Designing a minibinder against an HTH hxlR-type domain-containing protein

The starting design was a helical minibinder of 81 residues that lay with its third helix across the target, an HTH hxlR-type domain-containing protein. Every structure and outcome described here was computed, and none was measured.

Target sequence: MQRKTFADAECPIARSLERVGEWWSILIMRDALQGLRRFDEFSRSLDIAPNMLTRRLNALVEAGLLERQPYSQRPLRYQYVPTAKGEDFRVVLMAFVAWGNRHYAEEGQSVQLVERTSGRPVRSFMAALADGRTVPLEQCTVQAGPAASEEMRQRLAAMPERSELPAR

Starting design: SEEEEILDEIEEMVRAARRGEPLDREEIEELLNRVGDDDVDLHLLLDYLLDSVEEGNEEDLREVLDDVEEEVRRIRRRARQ

Modelled complex:
């Protein structure tokens, strides 16, 4: 019900925050993607009040990131399994790990992103471009996409960082 | 109504537990089935109550009993609106 600018309504970051913008929501997704399924497992992993955990799990189900599945009929009990959309959230979590380790790990890295097969630590993220080239992510930026409204195009063009991109 | 009867039973269970009566695992299991999908938040709290009973964690039990009671009050307030 609350006011949003027209540009914020179409911003993919703002839309993502509507689904995972609560602190606990991202930590719940971290745990679910690491294999936790049941309410008691999330509760033990997180220092969160039970009534808050119920609300966050249900919000993630409504957002389509988790699916409620029965695992027992007597008694009726449910577990929470990531959906395909929820599995796609891994890349956001990987970015959190990398950024958090870079800036907020004064004691060293307690959690590392590694290649699954070798165990080698990931050093940096690269973007794969449509023409097959690979570039560092810090060389990438955002611009208006094909579906951008005129308001979004004007907003993005006005950002100070954007003055250096070629026209068209 | 069936919903009101379930809520009354849950409140009595909470009161009995606060008086020191042991929680009955089978009673909680029956409540889980009766609540089902009708009140998802309440079902989750009862599920956690069952786990807390099975593990014997007294601090968790106390916290979840408070949360169950609060959720029952919340459901009754919604019904009045």
């Amino acid at each position: 019900m609350q006011r949003k600018t027209f540009a914020d309504a179409e911003c993919p970051i703002a839309r993502s925050l509507e689904r995972v913008g609560e602190w606990w929501s991202i930590l719940i997704m971290r745990d679910a993607l690491q294999g936790l399924r049941r309410f008691d497992e999330f509760s033990r992993s997180l220092d969160i009040a039970p009534n808050m955990l119920t609300r966050r799990l249900n919000a993630l189900v409504e957002a389509g990131l988790l699916e409620r599945q029965p695992y027992s009929q007597r008694p009726l009990r449910y577990q929470y399994v990531p959906t395909a959309k929820g599995e796609d959230f891994r890349v956001v979590l990987m970015a959190f790990v990398a950024w958090g380790n870079r800036h907020y790990a004064e004691e060293g890295q307690s959690v590392q992103l590694v290649e699954r097969t070798s165990g080698r630590p990931v050093r940096s993220f690269m973007a794969a471009l449509a023409d097959g080239r690979t570039v560092p992510l810090e060389q990438c930026t955002v611009q208006a996409g094909p579906a951008a409204s005129e308001e979004m195009r004007q907003r993005l063009a006005a950002m100070p960082e954007r003055s250096e991109l070629p026209a068209r | 109504s069936e919903e009101e009867e379930i809520l009354d039973e849950i409140e009595e269970m909470v009161r009995a537990a606060r008086r020191g009566e042991p929680l009955d695992r089978e009673e909680i299991e029956e409540l889980l089935n009766r609540v089902g999908d009708d009140d998802v938040d309440l079902h989750l709290l009862l599920d956690y109550l069952l786990d807390s009973v099975e593990e014997g964690n007294e601090e968790d039990l106390r916290e979840v009993l408070d949360d169950v009671e609060e959720e029952v009050r919340r459901i009754r307030r919604r019904a009045r609106q």

On the binder's second helix, Glu29, Leu32 and Asn33 met a target loop at Pro75 and Leu76. On its third helix, Asp41, Leu44, Leu45 and Tyr48 covered the target surface around Phe39, Pro50 and Thr54, while Asp47, Leu50 and Asp51 gathered around target Arg77. The fourth helix added contacts near target Asn51 and Arg55. Each mutant was compared with the best design up to that point, called the parent.

The mutation Y48E was predicted to diminish binding. Binder Tyr48 had rested against target Phe39, Ser43 and Pro50 and hydrogen bonded to Ser43. The mutant could not be placed reliably on the target, but a charged glutamate was probably a poor substitute for a broad ring on this partly nonpolar patch.

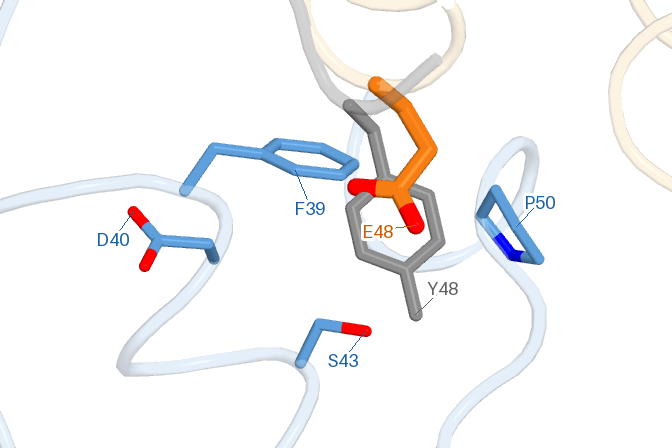
Y48E beside target Phe39, Asp40, Ser43 and Pro50, with the old side chain in gray, the new one in orange and target residues in blue. The close-ups each come from a single predicted structure, whose polar contacts are dashed; the discussion ignores those that don't recur across predictions.

With L32Q, predicted binding was greatly reduced. Binder Leu32 had leaned on the ring of target Pro75, and the glutamine mutant gave no dependable model of the complex. The site may have relied on a snug nonpolar fit that an amide could not supply.

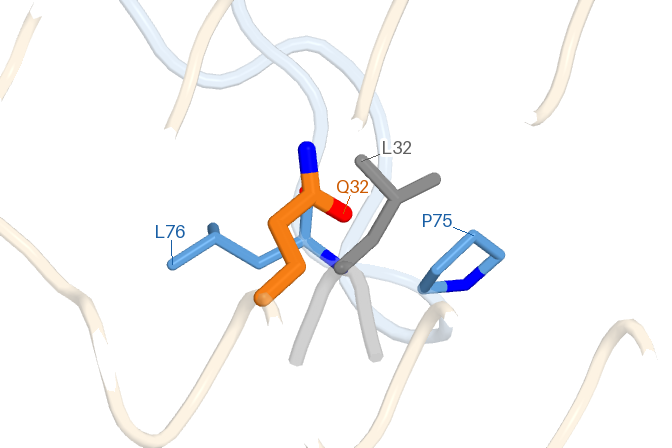
L32Q with target Pro75 and Leu76.

D41Y was expected to enhance affinity, and this mutant became the parent. Binder Asp41 had touched target Thr54 and hydrogen bonded to Asn58. The tyrosine spread over Thr54, Arg55 and Asn58, bonding to Asn58 through its own backbone. Nearby, binder Val40 reached target Val61, and binder Leu44 left target Phe39 for Leu57 and Asn58. The ring's wider coverage of the target helix plausibly outweighed some packing lost by binder Leu45 and Tyr48.

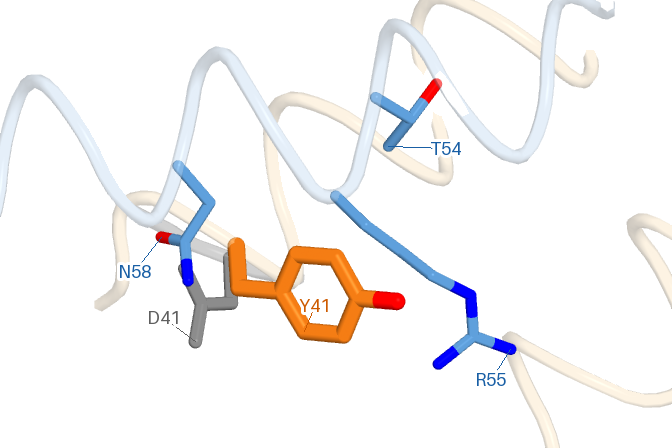
D41Y with target Thr54, Arg55 and Asn58, the old binder superimposed on the new pose.

L44E improved predicted binding and was carried forward with D41Y. In place of the leucine's contacts with target Leu57 and Asn58, the glutamate lay against Phe39 and Tyr80 and hydrogen bonded to Thr54 and Tyr80. The binder shifted, bringing its Tyr41 onto target Pro50 and Asn51 and giving up some contacts made by its Asn33 and Gly36. Glutamate seemed to suit this mixed site, offering methylene groups to the rings and a carboxylate to the hydroxyls.

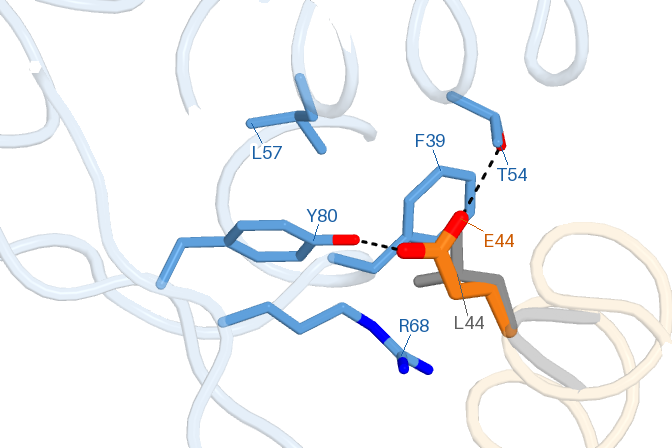
L44E with target Phe39, Thr54, Leu57, Arg68 and Tyr80, the old binder superimposed on the new pose.

The D47S mutant was expected to be a weaker binder. Binder Asp47 had formed a salt bridge with target Arg77. Serine still hydrogen bonded to the arginine but could not pair with its charge, the likely cause of the decline. Neighboring salt bridges also rearranged, with binder Asp51 replacing binder Glu54 as a partner of that arginine.

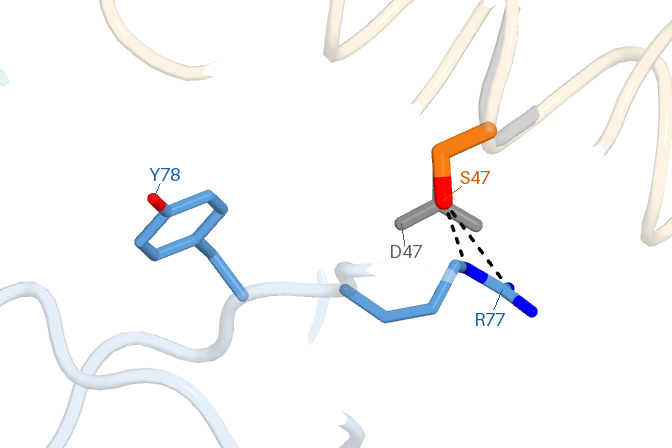
D47S with target Arg77 and Tyr78.

L32W was predicted to diminish binding sharply. The parent's leucine sat against target Pro75, whereas the tryptophan mutant found no convincing placement. Nonpolar character alone was apparently not enough, and the indole may have been too bulky.

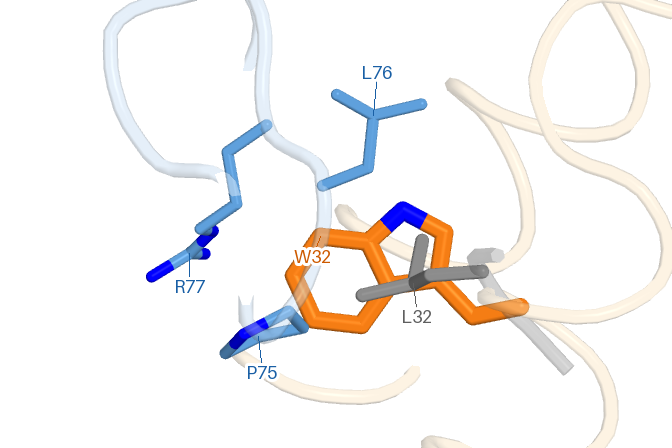
L32W near target Pro75, Leu76 and Arg77.

Y41T reduced predicted binding. Binder Tyr41 had covered target Pro50, Asn51 and Thr54 and hydrogen bonded to the Asn51 backbone. Threonine stayed on Pro50 and Thr54 but lost Asn51, and it gained a hydrogen bond to target Thr54 as binder Glu44 lost one. Extra packing on target Pro50 by binder Leu45 and Asp67 did not compensate, suggesting that the tyrosine's reach mattered.

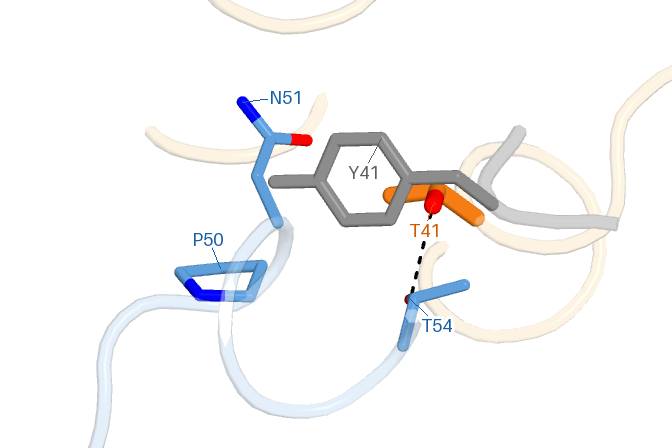
Y41T with target Pro50, Asn51 and Thr54.

L32E was expected to reduce affinity greatly. No trustworthy complex emerged to show what replaced the leucine's contact with target Pro75. A carboxylate would presumably be costly to bury against a proline ring, which offers it no hydrogen bond.

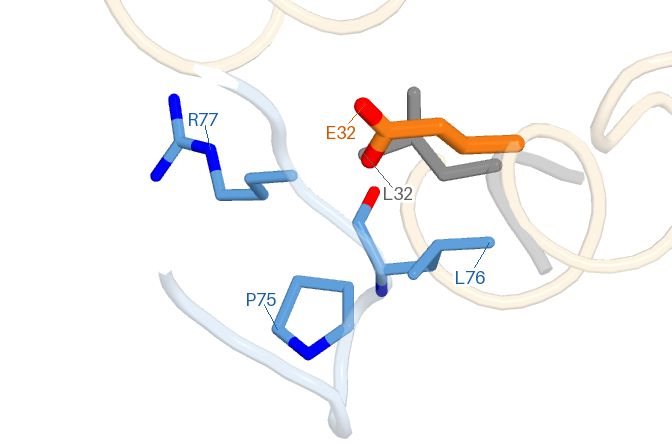
L32E with target Pro75, Leu76 and Arg77, the mutant overlaid on the parent's pose.

Y48H gave a mutant expected to bind more weakly. In this parent, binder Tyr48 spanned target Phe39, Asp40, Ser43 and Arg44, while histidine touched only Asp40. Binder Glu44 also lost its hydrogen bond to target Thr54. The smaller, more polar ring appeared unable to cover the patch.

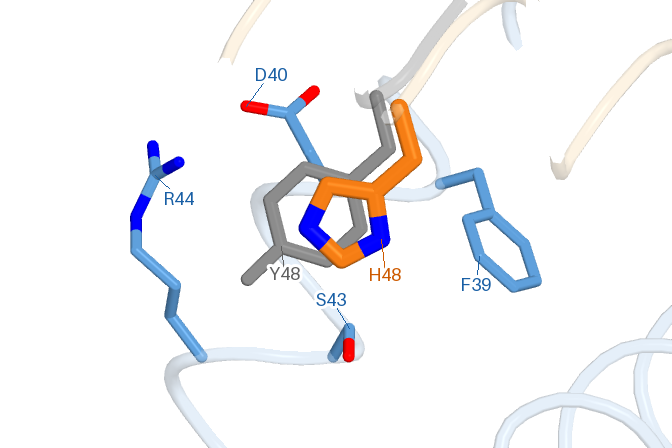
Y48H beside target Phe39, Asp40, Ser43 and Arg44.

For E44F, predicted binding was much reduced. Binder Glu44 had hydrogen bonded to target Thr54 and Tyr80, which a phenylalanine side chain cannot do. The rigid ring may also have crowded the site, although the mutant's position on the target was too uncertain to tell.

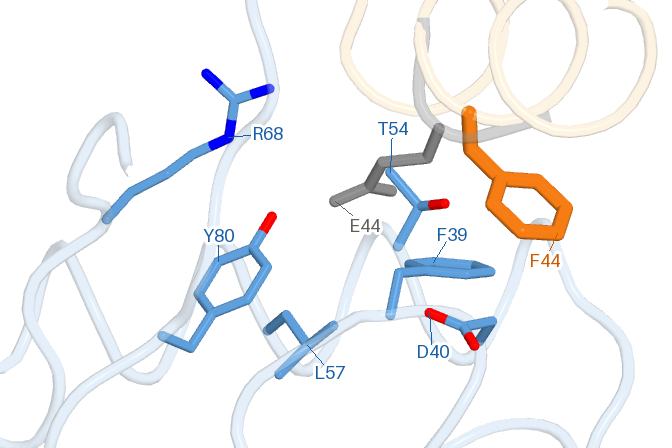
E44F among target Phe39, Asp40, Thr54, Leu57, Arg68 and Tyr80.

D51S was predicted to boost binding greatly, and it joined D41Y and L44E in the parent. Binder Asp51 had formed salt bridges with target Arg38 and Arg44, but it also pressed against the negatively charged target Asp40. Serine hydrogen bonded to both Asp40 and Arg77 of the target. Turning a repulsion into a hydrogen bond was probably worth more than the lost salt bridges, even though binder Glu55 now lay near Asp40.

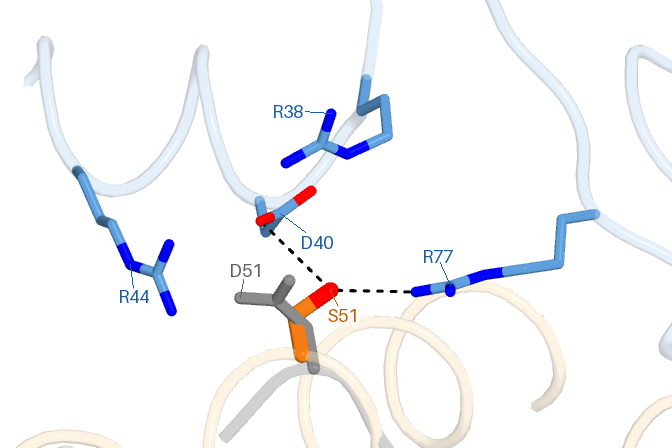
D51S with target Arg38, Asp40, Arg44 and Arg77.

The D47M mutant was expected to be a far weaker binder than this new parent. Methionine lay along target Arg77 and Tyr78 without the aspartate's salt bridge or backbone hydrogen bond to Arg77. Binder Leu50 and Ser51 also lost hold of the arginine, suggesting that the aspartate had positioned it for its neighbors.

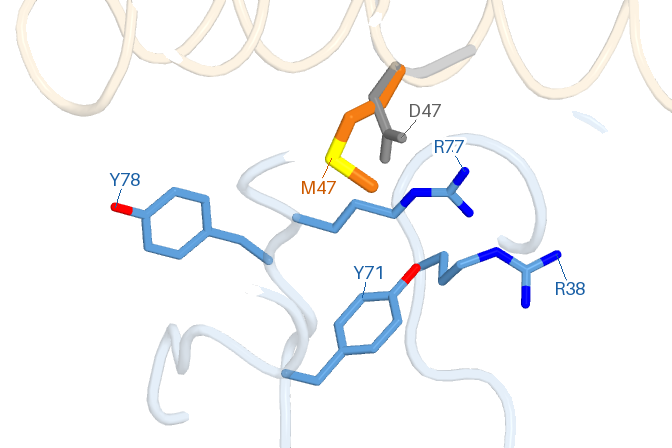
D47M with target Arg38, Tyr71, Arg77 and Tyr78.

E44G greatly reduced predicted binding. In the parent, binder Glu44 contacted target Phe39, hydrogen bonded to Tyr80 and by now formed a salt bridge with Arg68. Glycine only grazed Phe39 and Thr54, and binder Tyr41 lost its contact with target Pro50 and its bond to the Asn51 backbone. Removing the side chain probably left the site unfilled, and glycine may also have loosened the helix.

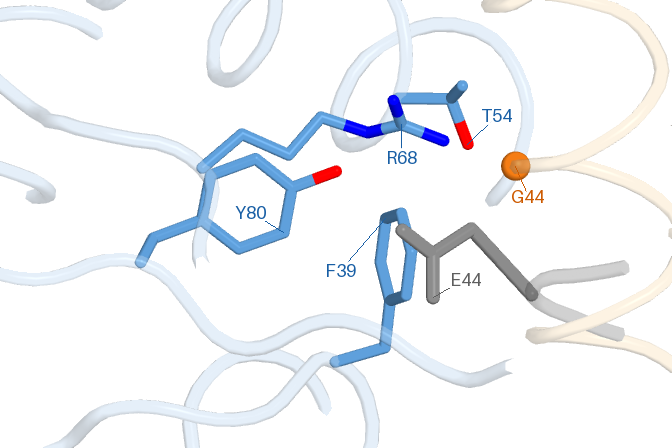
E44G with target Phe39, Thr54, Arg68 and Tyr80.

L32F was expected to reduce affinity by a wide margin. Phenylalanine kept the leucine's contact with target Pro75 and added Arg77, but binder Asn33 lost its hydrogen bond to the backbone of target Leu76. The ring may have disturbed the fit against the loop, though the contacts hardly explained so large an effect.

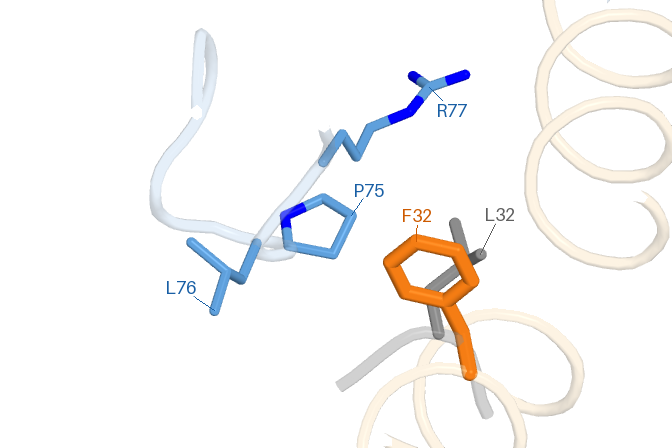
L32F beside target Pro75, Leu76 and Arg77.

D47V was predicted to diminish binding severely. Valine could not reproduce the aspartate's salt bridge with target Arg77, and no reliable bound arrangement was found. The missing charge was a likely cause, perhaps compounded by a branched side chain less suited to a helix.

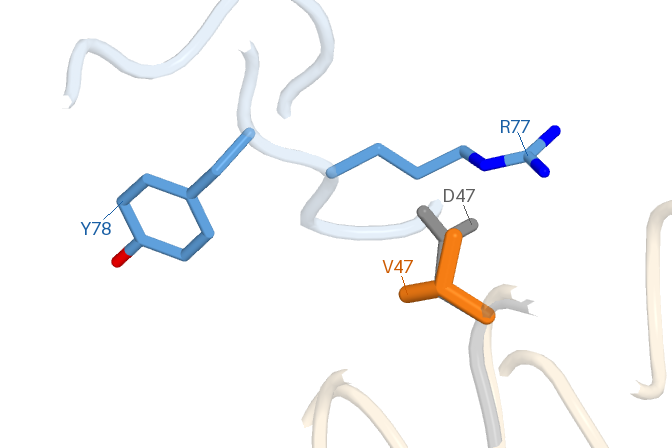
D47V with target Arg77 and Tyr78, the mutant overlaid on the parent's pose.

With H43L, predicted binding was reduced. Binder His43, on the third helix, had touched target Leu76 and Tyr78 and hydrogen bonded to the Leu76 backbone. Leucine retained only the Tyr78 contact, so the histidine's polar ring probably helped to fasten the target loop.

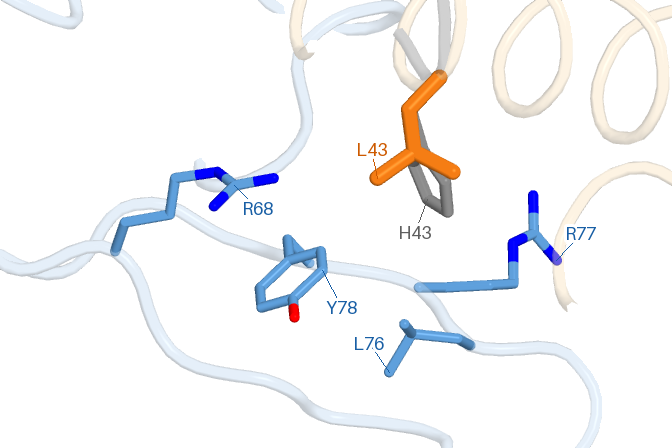
H43L with target Arg68, Leu76, Arg77 and Tyr78.

The L50A mutant was expected to be a weaker binder. Binder Leu50 had lain against target Arg77, which alanine scarcely reached, and binder Asp47 exchanged its backbone hydrogen bond to that arginine for a packing contact. The leucine likely helped to support the arginine's long side chain.

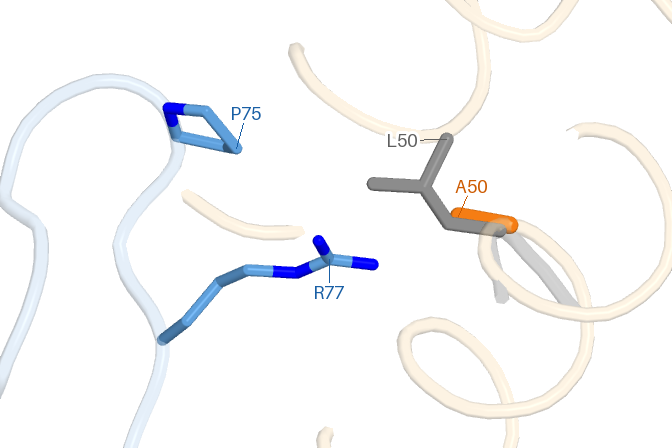
L50A with target Pro75 and Arg77.

The best design overall combined D41Y, L44E and D51S. It was expected to be a far stronger binder than the starting design, and its interface was modelled with confidence.

Final design: SEEEEILDEIEEMVRAARRGEPLDREEIEELLNRVGDDDVYLHELLDYLLSSVEEGNEEDLREVLDDVEEEVRRIRRRARQ

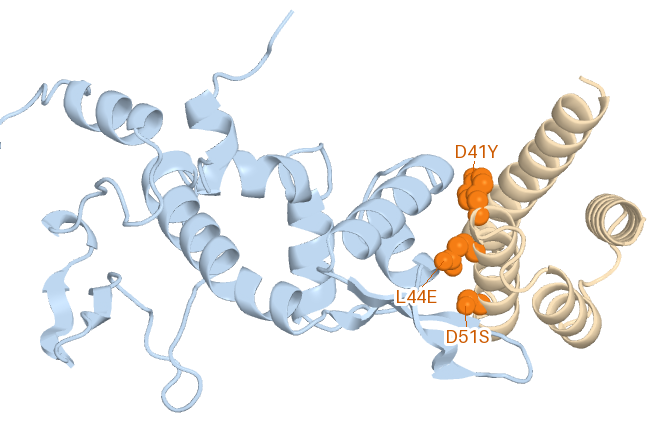
The whole final complex, with the target in pale blue, the binder in pale orange and the side chains changed by D41Y, L44E and D51S as orange spheres.

For this target, the predictions favored an interface carried mainly by the binder's third helix. They preferred tyrosine at binder position 41, over target Pro50, Asn51 and Thr54, and at position 48, over target Phe39, Asp40, Ser43 and Arg44. Smaller residues did worse at both. Binder position 44 did best with glutamate, which could lie against target Phe39 while bonding to Tyr80 and Arg68, and less well with leucine, phenylalanine or glycine. Target Arg77 was best held by an acid at binder position 47, a sizeable nonpolar side chain at 50 and a small neutral hydroxyl at 51.

At the target's Pro75 and Leu76 loop, the predictions favored a hydrogen-bonding histidine at binder position 43 and leucine at 32, where polar, charged and aromatic replacements were all heavily penalized. They also argued against removing the charge of binder Asp47 and against placing an acid at binder position 51, beside target Asp40.